The target was the Apea-like HEPN domain-containing protein from Pseudomonadota.

Target sequence: MVFPHVPLPEQLTYEFLGTFARCEYALKCSGFAKGGQKSVEADWDKFAIDIAWHFSRVKAEDFKECVEYLLREPPRKQVLRDGHIEWQESAPDANLPRSQQTLLMVRRVRNNLFHGAKVWSPERSADRDRDVRLVSSALIVIKGCVALREGVQDAFRFGIF

Starting nanobody, numbered sequentially along the chain: EVQLVESGGGLVQPGGSLRLSCTASGMISPLSIMGWYRQAPGNQRELAATIIGKSYANYADSVKGRFTISRDKNTVYLQMNSLKPEDTAVYYCHLNRLDKSGRPENYWGQGTQVTVSS

Folding the sequences together gives this model.
């Protein structure tokens, strides 16, 4: 039977996915785009490198705690092995700037949500707390990163919803 | 070490209201999860409500619409309206926070009795 577990907060999930989408549009509008005449994508890596100096100097404790969590306890990576979906421990490349490592983990949180996994595990309260923390951390981080680049922040505020 | 200090329990008639509060000692952060669990005699302890940060709340189906959880810094509140005899239980404040190594730690209050009877 369906069990009496408290699900992941829908408002948190909605806000994160919406914020992520607005950020992608803001990046495209602010010089952090790649592609050509037929398609355009947000250039997250270019953005991460651009903000790296400011990222390393953010003083807000909430932001720093969320960055630390994402990097020390990164979301697992969904992989295909022998025709089956598996979840792999996969730390980001330590040689990259911390801004880039962190935003890669934010994107992995979005991918795990969007592709049907898996921040939902109503049978396990520990997994629920883990997923809530991952999504909350990713949301705080992406908002903080947007604020580090004036052009991106402006596009984020006035971009298409 | 974190201590949780609860207050606000008591005896109330069906349909009445109570407000529980719980204050955590020490540092807590937006990644801390605070909440209330309850345990009626003969039952397992069950979740009533949780909150992460200031605003992202979850509720058990049995209390949804009647209970409201909120948080101000280190203090979490549970506003309990339209109380029913079935809500009679010991209510425990709960904190799940990350230690210095990023691992979750659980802390529990001593419990406060809520009794709903005529």

Every structure and binding outcome here was predicted by computation rather than measured.

The first mutant, S101R, changed a CDR3 serine that only grazed the target's R72. The predicted binding verdict was neutral, so the starting design remained the incumbent. The arginine merely brushed target R72 and E73, probably too lightly for its charge to matter, while binder Y56 added contact with target L139.

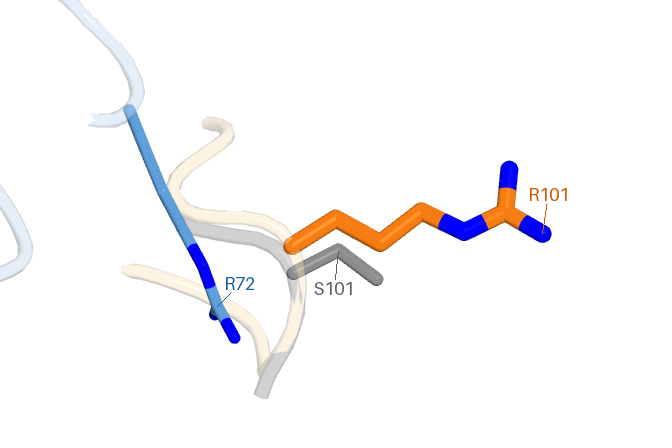
S101R beside target R72, with the old side chain gray, the new one orange and target residues blue. The close-ups each come from a single predicted structure, whose polar contacts are dashed; the text counts only contacts that most of the models share.

L98Y replaced a CDR3 leucine that rested against the target's Y69 and R133. In simulations, this mutant was predicted to bind far less favorably than the incumbent. No reliable pose emerged, but the space may have been too tight for a rigid aromatic ring.

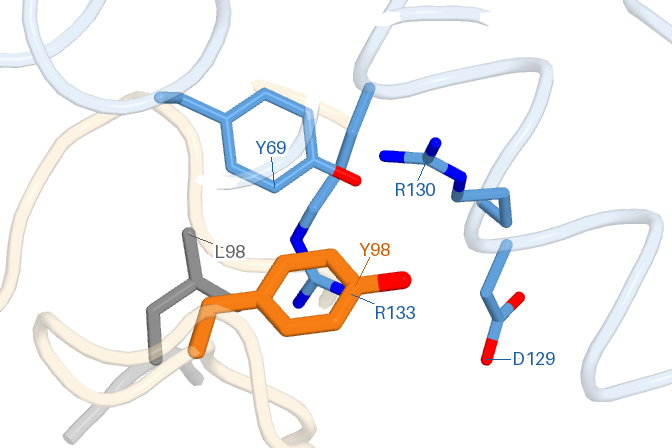
L98Y overlaid on the incumbent's pose, with target Y69, D129, R130 and R133.

Y56I altered a CDR2 tyrosine that lay against target P9, Q11 and L12 and hydrogen-bonded to E15. The modelled association deteriorated sharply, and the binder's placement became uncertain. Isoleucine has neither the flat ring nor the hydroxyl, and either loss could have mattered.

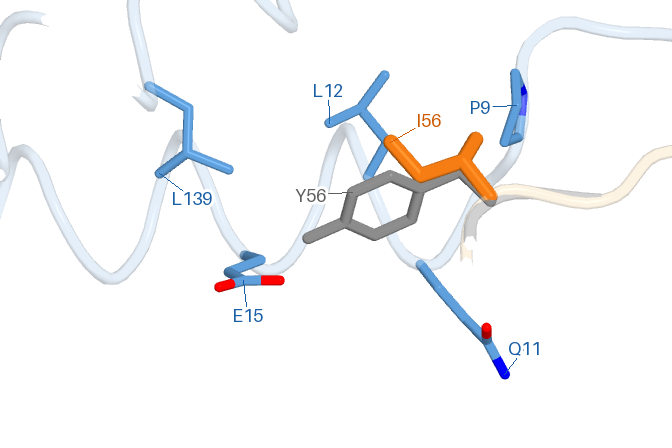
Y56I overlaid on the incumbent's pose, with target P9, Q11, L12 and E15.

I33E/I52L changed CDR1's I33, which touched target D129 and R133, and CDR2's I52, which touched target V132 and R133. Engagement was predicted to be severely impaired, with no dependable pose. A carboxylate near target D129 might have been repelled, though this mutant could not separate the effects of the two mutations.

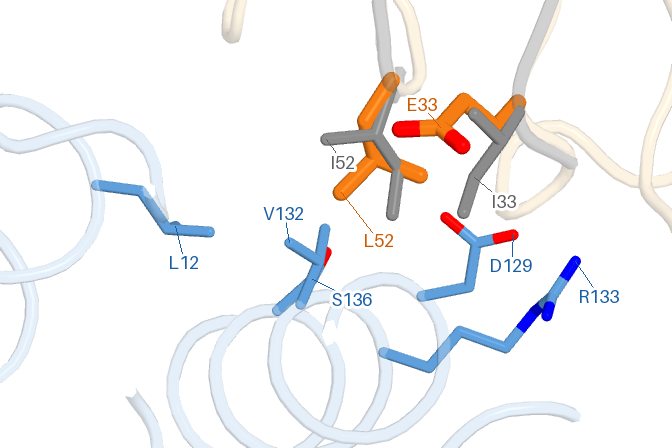
I33E/I52L overlaid on the incumbent's pose, with target D129, V132 and R133.

I52L/S55Y paired the same leucine substitution, beside target V132 and R133, with a change to a CDR2 serine that skimmed target Q11. In the prediction, the pair seemed to hurt binding. Binder L52 kept target V132 but lost R133, and Y55 found no lasting partner. Binder Y56 also lost target Q11, and binder N58 lost its hydrogen bond to target P7. Either mutation may have shifted the loop.

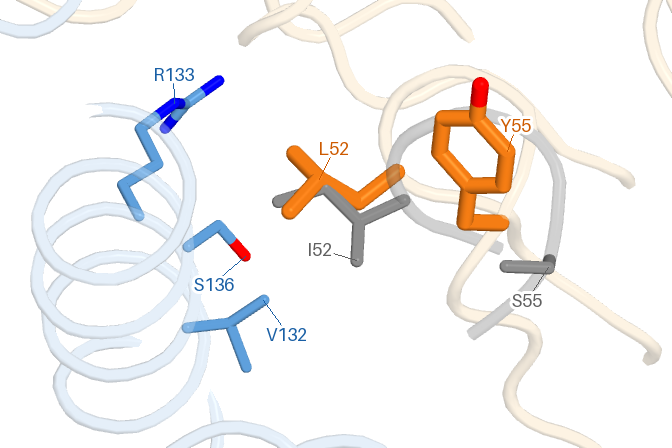
I52L/S55Y with target V132, R133 and S136.

Y56F/P104D removed the hydroxyl that bonded to target E15 and replaced a CDR3 proline in slight contact with target R133. The computed verdict was strongly unfavorable, and the complex could not be placed with confidence. The missing hydrogen bond was a plausible cause, but so was a more flexible, more acidic CDR3.

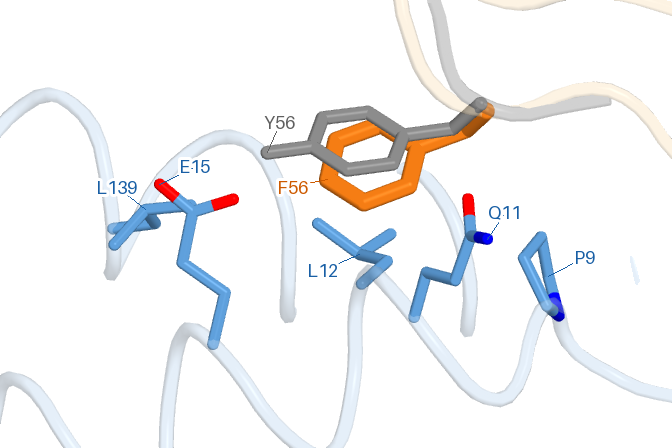
Y56F overlaid on the incumbent's pose, with target P9, Q11, L12 and E15.

Y56A/S101D truncated the tyrosine spanning target P9, Q11, L12 and E15, and changed the serine near target R72. The mutant was predicted to bind less favorably than the incumbent. Binder A56 reached only target L12, D101 grazed target E73, and the hydrogen bonds from binder N58 to target P7 and binder K100 to target R72 disappeared. Losing the tyrosine probably contributed, although the contacts did not explain why this mutant suffered less than those carrying I56 or F56.

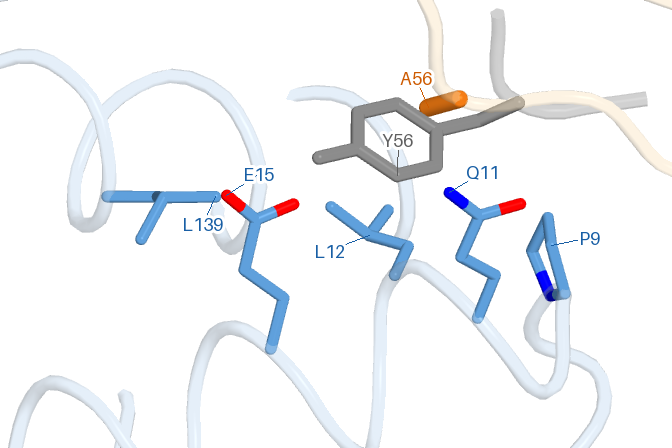
Y56A with target P9, Q11, L12 and E15.

S29F/L31P altered CDR1, where S29 hydrogen-bonded to target E65. Binder L31 nestled among target E65, C66, Y69 and S137, its backbone bonding to R133. Predicted association deteriorated greatly, leaving no trustworthy pose. Phenylalanine cannot make serine's side-chain hydrogen bond, and proline restricts the backbone, so either could have disrupted the loop's fit.

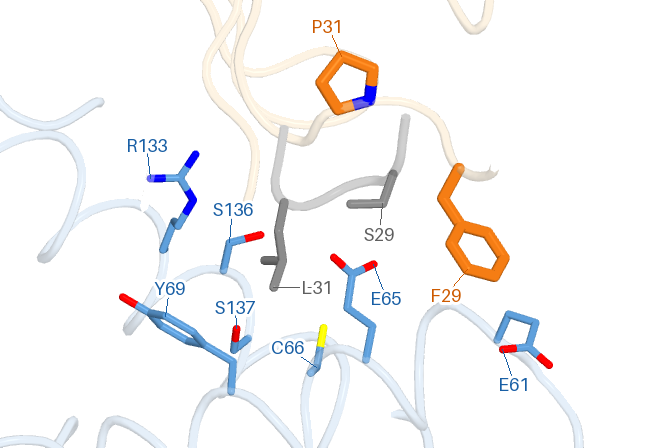
S29F/L31P overlaid on the incumbent's pose, with target E65, C66, Y69 and R133.

N58Y/R103K changed a CDR2 asparagine that touched target P9 and hydrogen-bonded to the backbone of P7, along with a CDR3 arginine lacking a stable partner. Engagement was predicted to be enhanced, and this mutant became the incumbent. Binder Y58 traded the hydrogen bond for packing along target P7, L8 and P9, a nonpolar stretch suited to a ring, while K103 formed a salt bridge with target E73. Elsewhere, binder L31 gained packing with target R133 as I52 lost it, and binder N96 settled against target D129. Both mutations could have contributed.

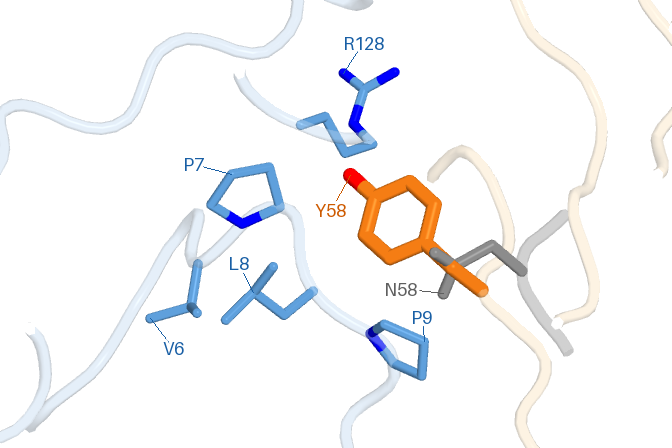
N58Y with target V6, P7, L8, P9 and R128.

N96K replaced a CDR3 asparagine that sat against target D129 and hydrogen-bonded to both D129 and R133. This seemed to hurt modelled binding badly, and no convincing pose remained. An amide can donate to aspartate and accept from arginine, whereas the longer lysine side chain only donates and might have repelled target R133.

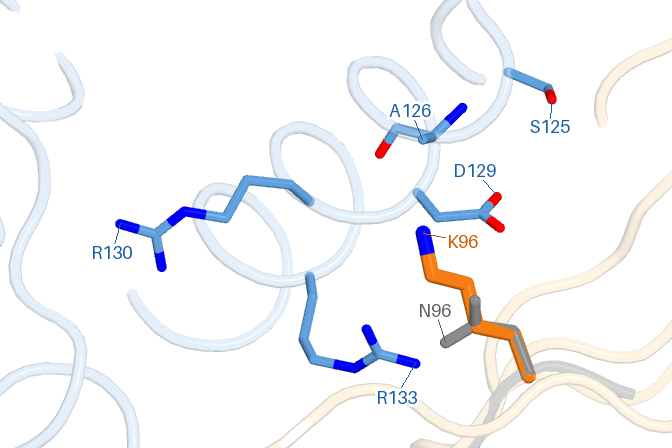
N96K overlaid on the incumbent's pose, with target D129, R130 and R133.

N106H changed a CDR3 asparagine that scarcely reached target D129. The predicted verdict was favorable, and the mutation was carried forward. The histidine made no persistent target contact, while packing against target R133 passed from binder L31 back to I52. These contacts did not clearly explain the gain, which may have been indirect.

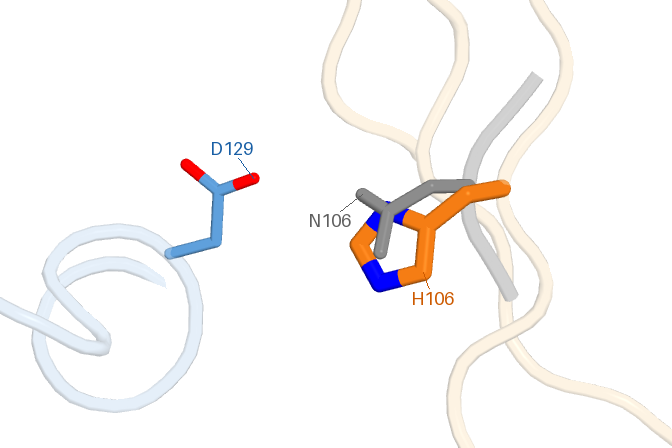
N106H with target D129.

P30I replaced a CDR1 proline that, in the incumbent, leaned on target D62. In simulations, the mutant was predicted to bind more favorably, and it became the new incumbent. The isoleucine touched both D62 and I140 of the target, although binder I33 lost target V132. A larger hydrophobic side chain probably reached target I140 more readily than proline, which had touched it in the starting design.

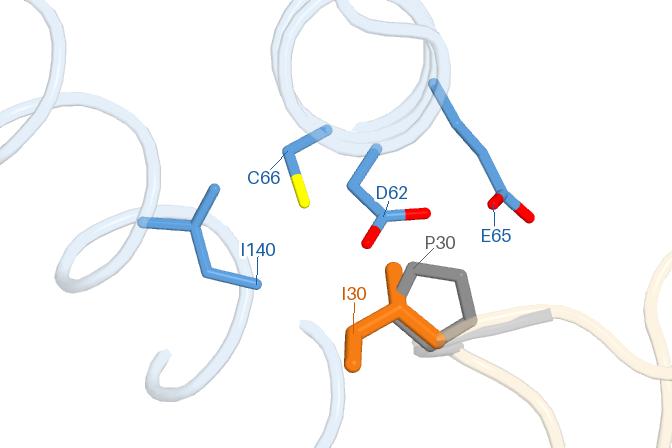
P30I with target D62, E65, C66 and I140.

S32D changed a CDR1 serine in glancing contact with target R133. The computed association seemed to hold, and the incumbent stayed. The aspartate formed no stable contact, and binder L31 lost target C66. Simply placing an acid near an arginine was apparently not enough to make a salt bridge.

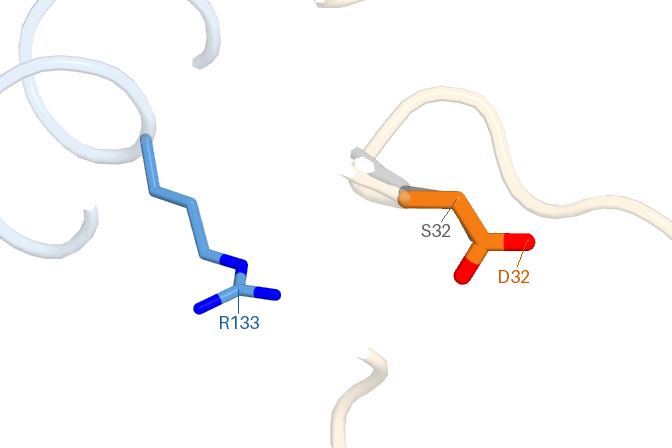
S32D with target R133.

Y58V removed the ring that now lay across target P7, L8, P9 and R128. Engagement was predicted to be impaired. Valine retained only target P9, presumably being too short to cover the rest. Because binder K103 was still present, this comparison supported a contribution from the tyrosine itself.

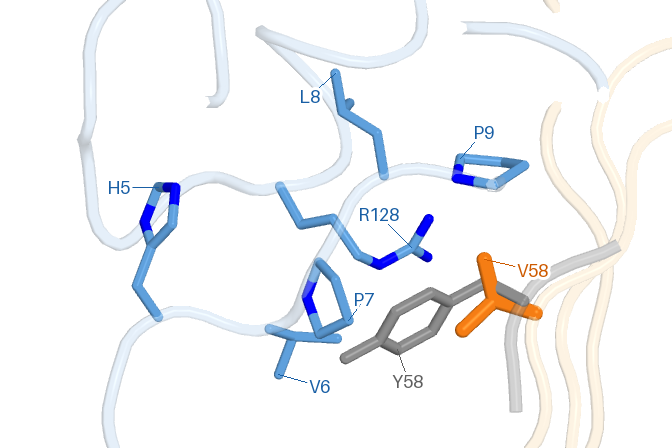
Y58V with target P7, L8, P9 and R128.

L31H/Y58E changed the leucine against target E65, C66 and Y69, and the tyrosine over target P7, L8, P9 and R128. The pair seemed to hurt predicted binding severely. Binder H31 kept the leucine's contacts and added a hydrogen bond to the backbone of target E65, while E58 kept target P9 and formed a salt bridge with R128. Binder I30 gained packing and a backbone bond with target E65, and binder K54 paired with target D62, but S29 lost target E65 and I52 lost target R133. The new polar contacts perhaps could not repay the lost packing and the cost of stripping water from polar groups.

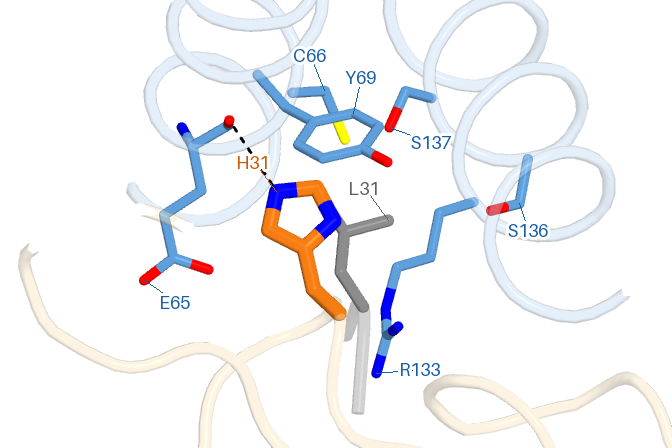
L31H with target E65, C66, Y69 and R133.

I33D replaced the isoleucine lying against target D129 and R133. The modelled verdict was strongly unfavorable, with no reliable pose. Like I33E/I52L, but now without a second mutation, it suggested that an acid here sacrificed nonpolar packing and was repelled by target D129.

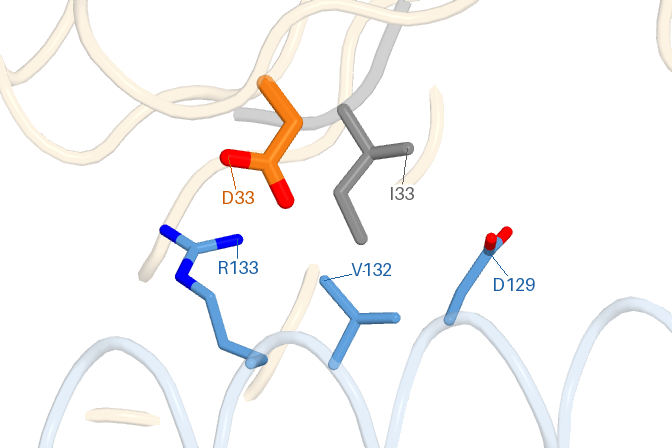
I33D overlaid on the incumbent's pose, with target D129, V132 and R133.

K100V changed a CDR3 lysine whose backbone hydrogen-bonded to target R72. Engagement was predicted to be preserved, and the incumbent was retained. Valine made the same backbone bond, probably explaining the tolerance, and binder I33 regained target V132.

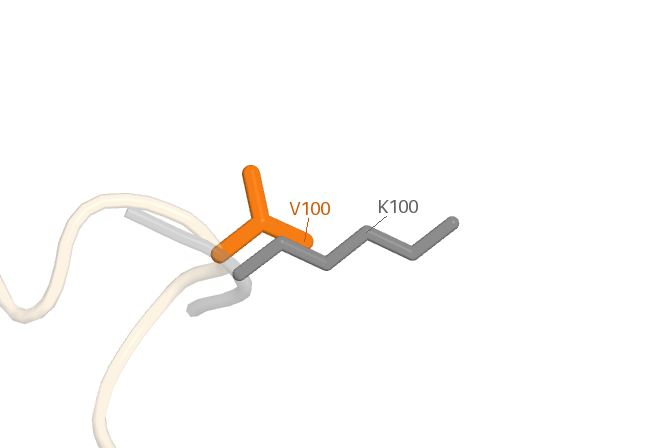
K100V, with no target residue near enough to draw.

The best design carried P30I/N58Y/R103K/N106H. It was predicted to bind far better than the starting nanobody, with a confidently modelled interface.

Final sequence: EVQLVESGGGLVQPGGSLRLSCTASGMISILSIMGWYRQAPGNQRELAATIIGKSYAYYADSVKGRFTISRDKNTVYLQMNSLKPEDTAVYYCHLNRLDKSGKPEHYWGQGTQVTVSS

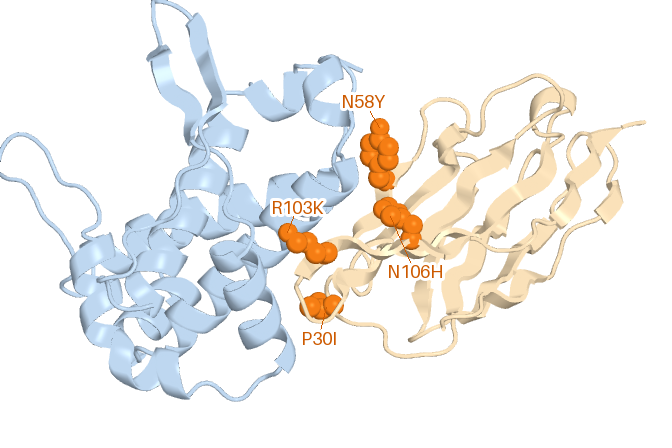
The final complex, with the target pale blue, the binder pale orange and the mutated side chains as orange spheres.

Overall, the predictions favored tyrosines at binder positions 56 and 58, covering the target's P7, L8, P9, Q11 and L12, with Y56 bonding to target E15. They favored aliphatic side chains against the target's helices: binder I30 by D62 and I140, binder L31 by E65, C66 and Y69, and binder I33, I52 and L98 around R133. A small neutral amide at binder position 96 suited the target's D129 and R133. The favored design also kept H106, a hydrogen bond from S29 to target E65, and salt bridges from K103 to target E73 and framework K64 to target E10.

Binder positions 32, 100 and 101 tolerated the substitutions tried. The predictions argued against an acid at 33, lysine at 96, tyrosine at 98, and smaller aliphatic residues in place of the tyrosines at 56 and 58.